Target, an acyltransferase from Actinomycetes: MRAWRWTVWAARYLRVRLTSPRVRIAWPVHLGRGVRLHARRGYGRLIIGPRVHIGDGTAIRAHEGTVRIGAGSVLAARVTLNAYLDIRVGVDCLIADECYLIDFDHRIGDLDRPIKDQGIIKSPIEIGDDCWLGTKAIVTRGVHIGRGAVVGAGAVVTRDVPERAIVGGVPARRIGHRAPEGGLNA

Starting minibinder, 67 residues: MSEKEFFKKNWKKPKKLLKKQRKKHPKRYKGLEFPEGLSAEEEYEQLMKHLEKLDKEYDKGNISWDD

A model of the two together, with the target as the first chain:
């Protein structure tokens, strides 16, 4: 039983390592069905630590710069990491279904040209260790989420989140903090 | 399906792919050898070992990220 699971996960791991030199994955790893790992040749890098779980349909796009996923972290189903500079996920994080992290915006300041022709502005995203991002959370360009923070489901995080803070809503606002016993102080 | 049969099935596609990738990236697979008589599982282990070694070569600067 265990050997068969290892073999299937090893086969997916090998397919990636053989076809995508700029995708560096430490073994062991769980790669779900339909996972798309992209690091643009010449420009992007994807570095995944050991014991990472990447759920079905999750897409990681390192168009430019680096996406790093710390050891032991879990990305659930249909998560998207969309990078033109840096997206770093710390160790032992839980990134729930359908979260979306994007480290760039289109420029909009030139009123005389279409937005699509004005280029992009990039700022790194950092998710500290032991963070939990709830289902469908969105993290935008330049956000730093401190160690141990919790992001509520459906939240749109546009500003930094302090260590062990609990945030929620659109745009996300602090709604609590983690504490020993009792956790959520609602 | 037996564990051995299931394992052989899962190695088939990566092995075919490895043949194609060796032509494209000879530096990456330099020194990877499959001595005669290896089982599919043993070939897996040789390749897994090679990939671990390869990561060290990247860290030393002996091979580029693009080949």
């Amino acid at each position: 039983m265990r050997a068969w699971r290892w073999t299937v996960w090893a086969a997916r791991y090998l397919r990636v390592r053989l076809t995508s030199p700029r995708v560096r994955i430490a073994w062991p790893v769980h790669l779900g069905r339909g996972v798309r790992l992209h690091a643009r040749r010449g420009y992007g890098r994807l570095i995944i630590g050991p014991r990472v779980h990447i759920g079905d349909g999750t897409a990681i796009r390192a168009h430019e710069g680096t996406v790093r996923i710390g050891a032991g972290s879990v990305l659930a189903a249909r998560v998207t990491l969309n990078a033109y500079l840096d997206i770093r996920v710390g160790v032992d994080c839980l990134i729930a279904d359908e979260c979306y992290l994007i480290d760039f915006d289109h420029r909009i300041g030139d009123l005389d040209r279409p937005i699509k022709d004005q280029g992009i502005i990039k700022s790194p995203i950092e998710i500290g260790d032991d963070c939990w991002l709830g289902t469908k959370a969105i993290v935008t360009r330049g956000v730093h989420i401190g160690r141990g923070a919790v992001v509520g489901a459906g939240a749109v995080v546009t500003r930094d989140v302090p260590e062990r803070a609990i945030v929620g809503g659109v745009p996300a606002r602090r709604i609590g903090h983690r504490a020993p016993e009792g956790g959520l102080n609602a | 399906m037996s564990e051995k049969e299931f394992f052989k099935k899962n190695w088939k596609k990566p092995k075919k792919l490895l043949k194609k990738q060796r032509k494209k990236h000879p530096k990456r697979y330099k020194g990877l050898e499959f001595p005669e008589g290896l089982s599919a599982e043993e070939e897996y282990e040789q390749l897994m070992k090679h990939l671990e070694k390869l990561d060290k070569e990247y860290d030393k600067g002996n091979i580029s990220w693009d080949d």

The site centres on a helical stretch of the target from A3 to T19, where nonpolar side chains such as W6, L14 and L18 lie among arginines. Nearby loops and strands add P21, W27, I47 and the positively charged R22, R24 and R45. The binder meets this surface with two helices and their adjoining loops.

All structures and outcomes here are computed rather than measured, so real binding may differ. Each design edits the parent, meaning the best binder so far.

## Design 1: position 58

Q: What is the binding outcome of Y58→I?

A: Predicted binding improves greatly. In the binder's second helix, tyrosine only grazes target P21, and isoleucine only grazes target R24. Such light contacts do not explain so large a gain. Y58→I is carried forward.

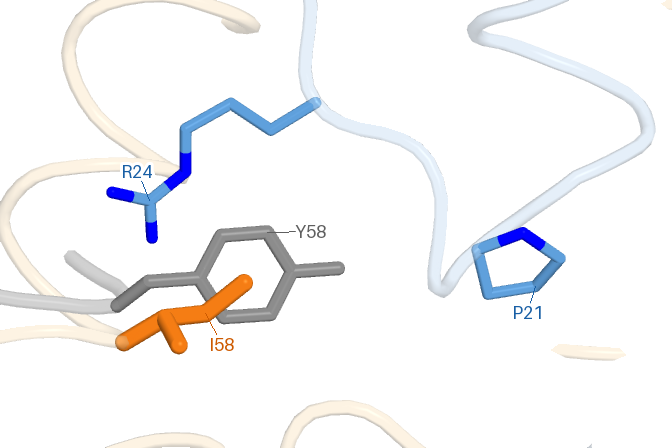
Y58→I beside target P21 and R24, with the old side chain gray, the new one orange and target residues blue. Throughout, dashed lines are the polar contacts of just the one model drawn; only those that persist from model to model count as bonds in the text.

## Design 2: positions 51 and 66

Q: Does L51→Q + D66→A affect binding?

A: It seems to: predicted binding weakens sharply. In the parent, second-helix L51 rests against target R17. The binder's tail residue D66 forms a salt bridge with target R22, touches R41 and hydrogen-bonds to the G42 backbone. The variant cannot be placed reliably. Losing either the nonpolar packing or the negative charge could be responsible, and the parent stays.

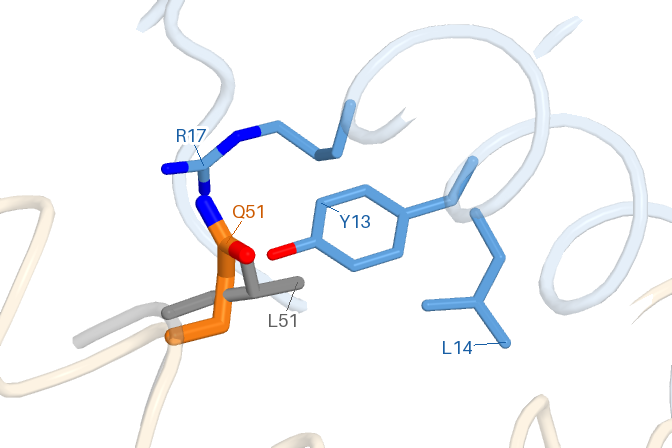
L51→Q, overlaid on the parent's pose, with target Y13, L14 and R17.

## Design 3: positions 21 and 44

Q: Would Q21→A + Y44→F bind better or worse than the parent?

A: Better, by prediction. First-helix position 21 still meets target L18 as alanine. Second-helix position 44, without its hydroxyl, keeps target L14 but leaves W4. Binder R28 also gains a hydrogen bond to the backbone of target P21. Less polar side chains may suit these target leucines, though neither edit is tested alone. Both are carried forward.

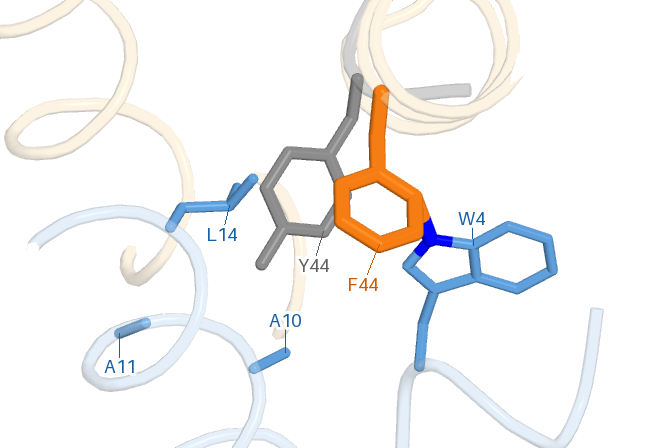
Y44→F with target W4, A10, A11 and L14.

## Design 4: positions 3 and 28

Q: Would E3→Q + R28→F be worth keeping?

A: No, modelled binding declines. First-helix position 3 goes from no steady contact to brushing target A3. In the binder's loop, F28 still lies against target P21, but loses the hydrogen bond that arginine makes to that residue's backbone. This loss may outweigh a new contact between binder F44 and target Y13, although either edit could contribute.

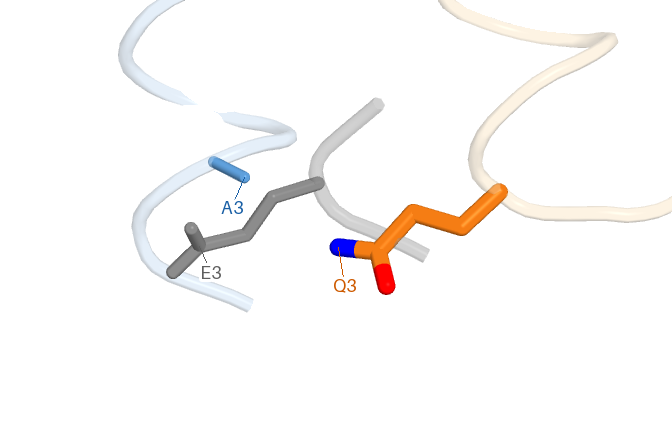
E3→Q near target A3, with the parent overlaid on the new pose.

## Design 5: positions 6 and 10

Q: How does F6→E + N10→F affect affinity?

A: Predicted affinity increases. Both original first-helix residues contact target T7. Afterwards, binder E6 only skims target A3 and W4, while binder F10 spreads across target W6, T7, A10 and A11. The ring's broad coverage plausibly offsets packing lost elsewhere, from binder W11 and L47 to target L14 and from binder L17 to target T19. The gain belongs to the pair, and both are carried forward.

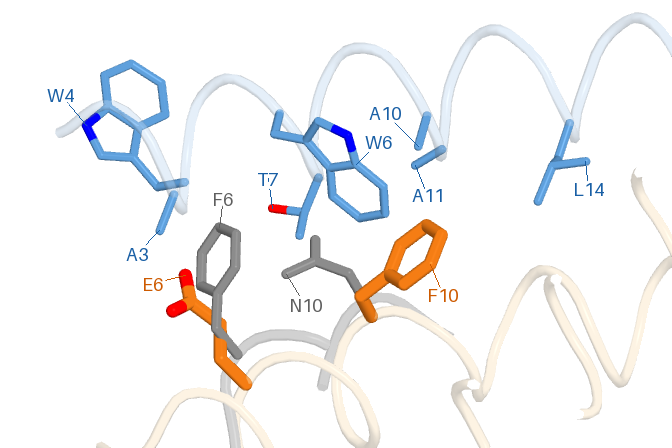
F6→E + N10→F with target A3, W4, W6, T7, A10, A11 and L14.

## Design 6: positions 14 and 22

Q: What is the binding outcome of P14→Q + R22→K?

A: Predicted binding is essentially unchanged. In the first helix, glutamine keeps proline's contact with target L14 and adds A11, while binder L47 shifts from target L18 to L14. Binder position 22 has no steady contact as either residue. The parent stays.

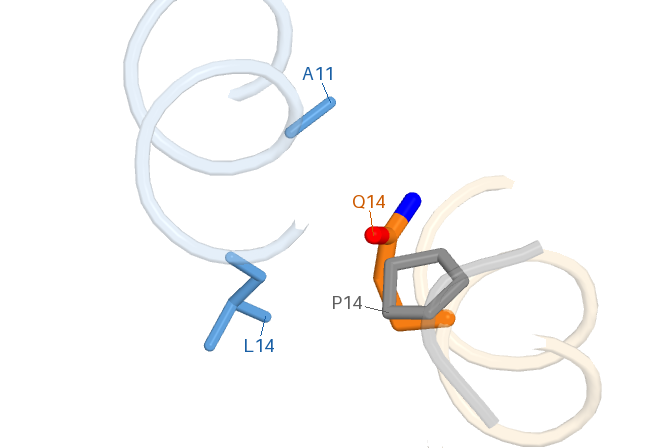
P14→Q with target A11 and L14.

## Design 7: positions 17 and 58

Q: Does L17→H + I58→Q affect binding?

A: It doesn't appear to in the prediction. First-helix H17 keeps leucine's contacts with target R15 and L18 and adds T19. Binder Q58 hydrogen-bonds to target R24, which isoleucine only grazes. Possibly offsetting this, binder R28 nears the like-charged target R17, and binder D66 loses its packing against target R22. Neither edit is kept.

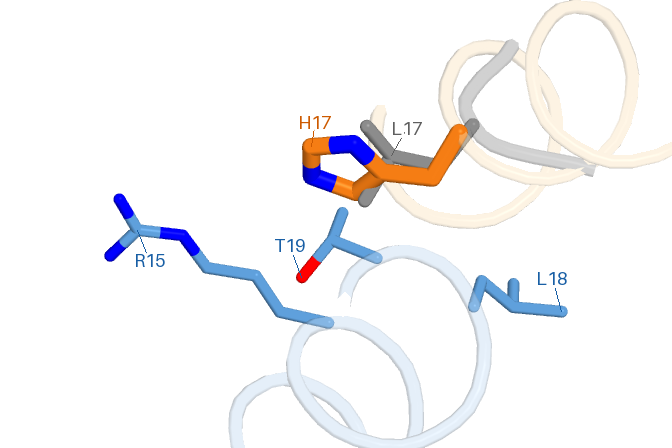
L17→H with target R15, L18 and T19.

## Design 8: positions 18 and 55

Q: Would L18→K + D55→E bind better or worse than the parent?

A: Far worse, as modelled. First-helix position 18 still touches target L18, but binder L17 and L47 lose that leucine, and binder F10 loses target A10. Second-helix E55 keeps the salt bridges to target R17 and R24 but loses a backbone hydrogen bond with R24. New contacts from binder E3, F7 and W11 do not compensate. A charge in a nonpolar cluster, an overlong acid, or both may be the cause.

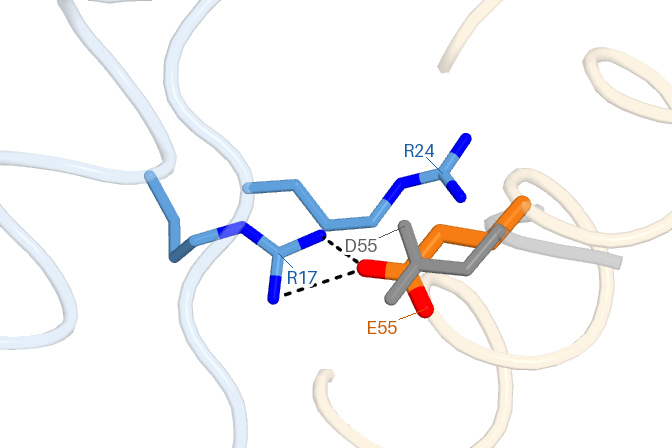
D55→E with target R17 and R24.

## Design 9: position 25

Q: Would H25→W be worth keeping?

A: Not especially; computed binding barely changes. In the binder's loop, histidine lies against target P21, and the larger tryptophan also reaches T19. Extra contact here seems to add little, and the parent stays.

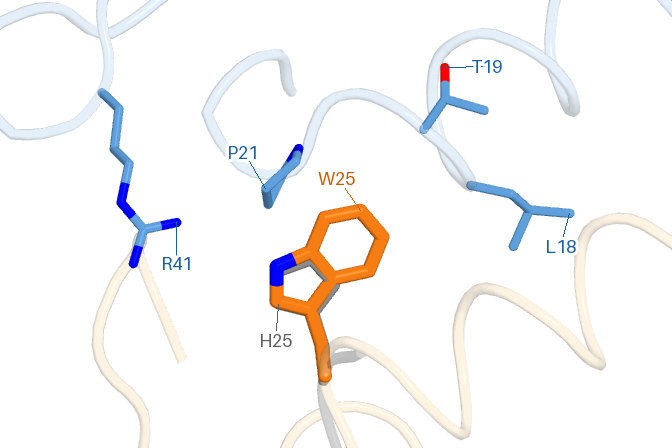
H25→W with target L18, T19, P21 and R41.

## Design 10: position 14

Q: How does P14→Q alone affect affinity?

A: It has no discernible effect on predicted affinity. Glutamine again touches target A11 as well as L14, and binder L47 again trades target L18 for L14. This suggests that R22→K is also neutral in design 6. Proline stays.

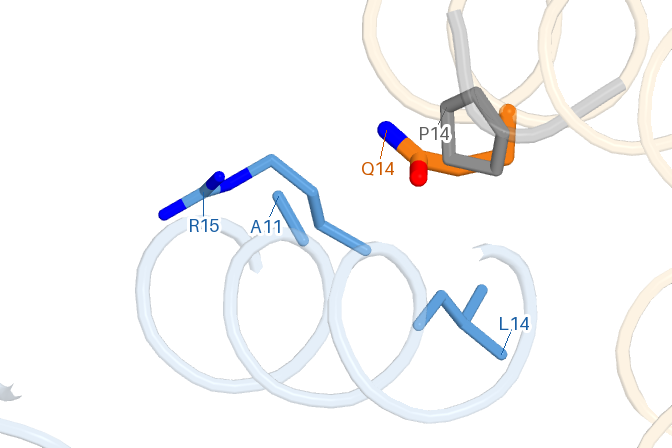
P14→Q with target A11, L14 and R15.

## Design 11: position 6

Q: What is the binding outcome of E6→L?

A: Expected binding stays about the same. Glutamate skims target A3 and W4, whereas leucine settles against both and against T7. This first-helix position seems to tolerate either a charged or a nonpolar side chain. Glutamate stays.

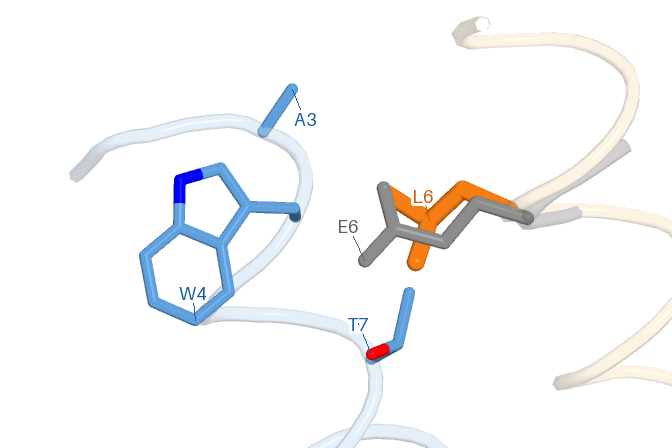
E6→L with target A3, W4 and T7.

## Design 12: positions 14 and 45

Q: Does P14→Y + E45→K affect binding?

A: It seems to: modelled binding weakens. Tyrosine touches target L14 as proline does, and second-helix position 45 has no steady contact either way. Binder L47 loses target L18, while binder F7, L17 and F44 gain target T7, T19 and A10, respectively. The ring may fit less easily than glutamine, or the added positive charge may disfavor this arginine-rich site. Neither edit is kept.

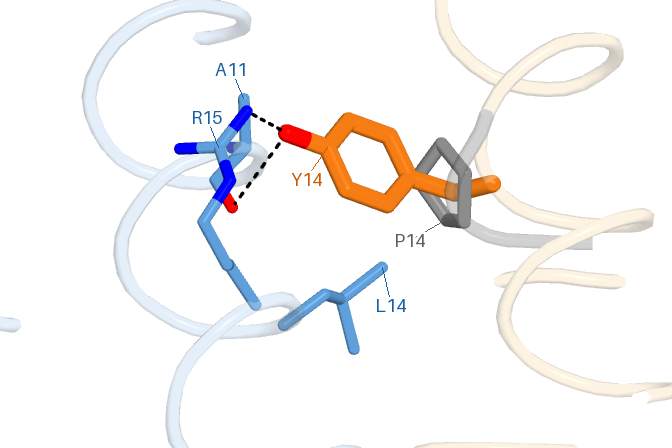
P14→Y with target A11, L14 and R15.

## Design 13: position 7

Q: Would F7→D bind better or worse than the parent?

A: Much worse, by prediction. The parent's first-helix F7 lies against target W6, and the variant yields no trustworthy bound arrangement. A small, charged aspartate probably cannot replace that aromatic packing.

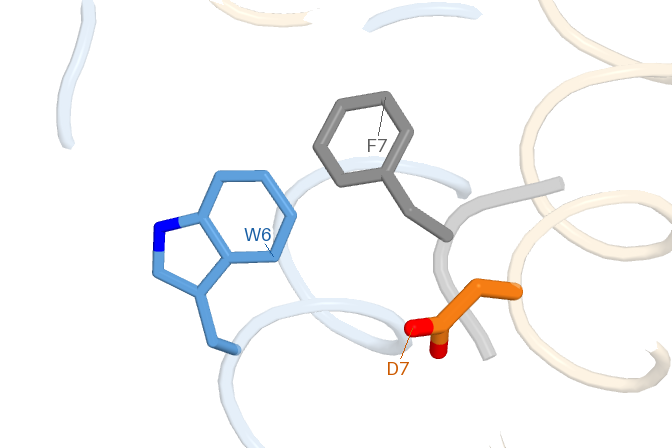
F7→D, overlaid on the parent's pose, with target W6.

## Design 14: positions 21 and 58

Q: Would A21→Y + I58→D be worth keeping?

A: No, predicted binding declines steeply. Tyrosine keeps alanine's contact with target L18 and adds T19. Aspartate turns a glancing contact with target R24 into salt bridges with R24 and R45. However, target P21 loses its packing with binder H25 and its hydrogen bond with binder R28, and binder W65 trades target R24 for P21. Either edit may displace the binder's loops, at a cost the new salt bridges do not repay.

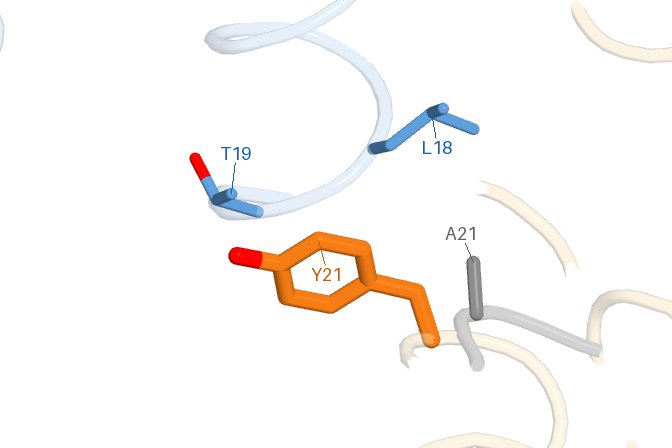
A21→Y with target L18 and T19.

## Design 15: position 11

Q: How does W11→F affect affinity?

A: Predicted affinity falls sharply. First-helix W11 only brushes target L14 in the parent, yet the variant has no dependable placement on the target. That contact does not explain the loss; tryptophan may instead support the binder's own fold.

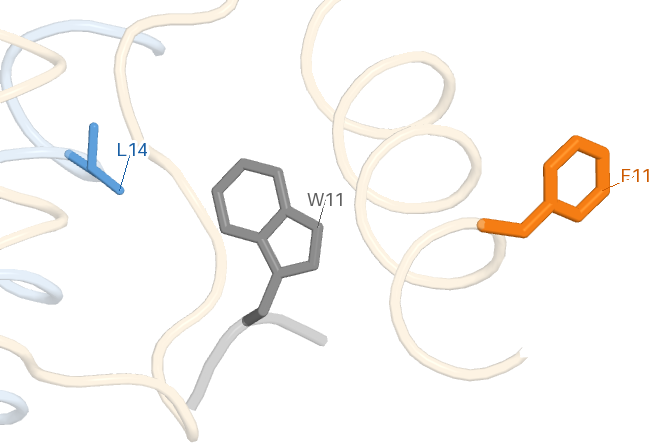
W11→F, overlaid on the parent's pose, with target L14.

## What the target wants

The best overall is design 5, carrying F6→E + N10→F + Q21→A + Y44→F + Y58→I. Its interface is confidently modelled, and it is predicted to bind far better than the start.

Final sequence: MSEKEEFKKFWKKPKKLLKKARKKHPKRYKGLEFPEGLSAEEEFEQLMKHLEKLDKEIDKGNISWDD

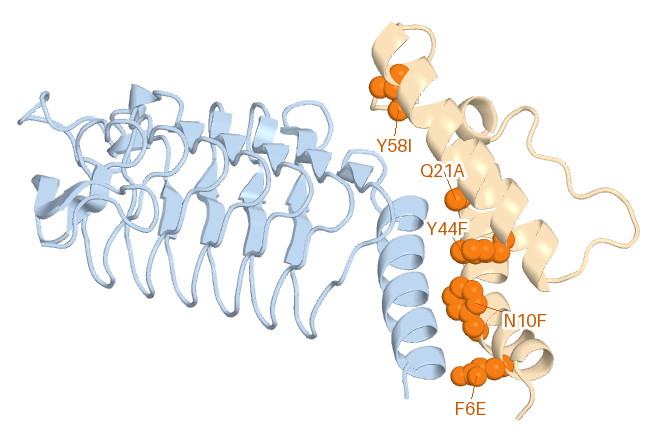
The whole final complex, with the target pale blue, the binder pale orange and side chains that differ from the start as orange spheres.

The predictions favor nonpolar cover for the target's helical stretch. Aromatic binder residues F7, F10 and F44 lie along target W6 to L14, while binder L17, L18, Y29, L47 and a small A21 surround target L18. Binder M48 meets target Y13 and W27.

Around the target's arginines, the favored design combines packing from binder L51 and W65 with salt bridges from binder D55, D59 and D66. It also keeps R28 for hydrogen bonding, tryptophan at 11, and isoleucine rather than tyrosine at 58.

Binder positions 6, 14 and 25 tolerate some change, but added contacts there bring no predicted gain. The predictions argue against F7→D and W11→F individually. They also disfavor L51→Q + D66→A, L18→K + D55→E and A21→Y + I58→D, and less strongly E3→Q + R28→F and P14→Y + E45→K, without showing which edit in each pair is responsible.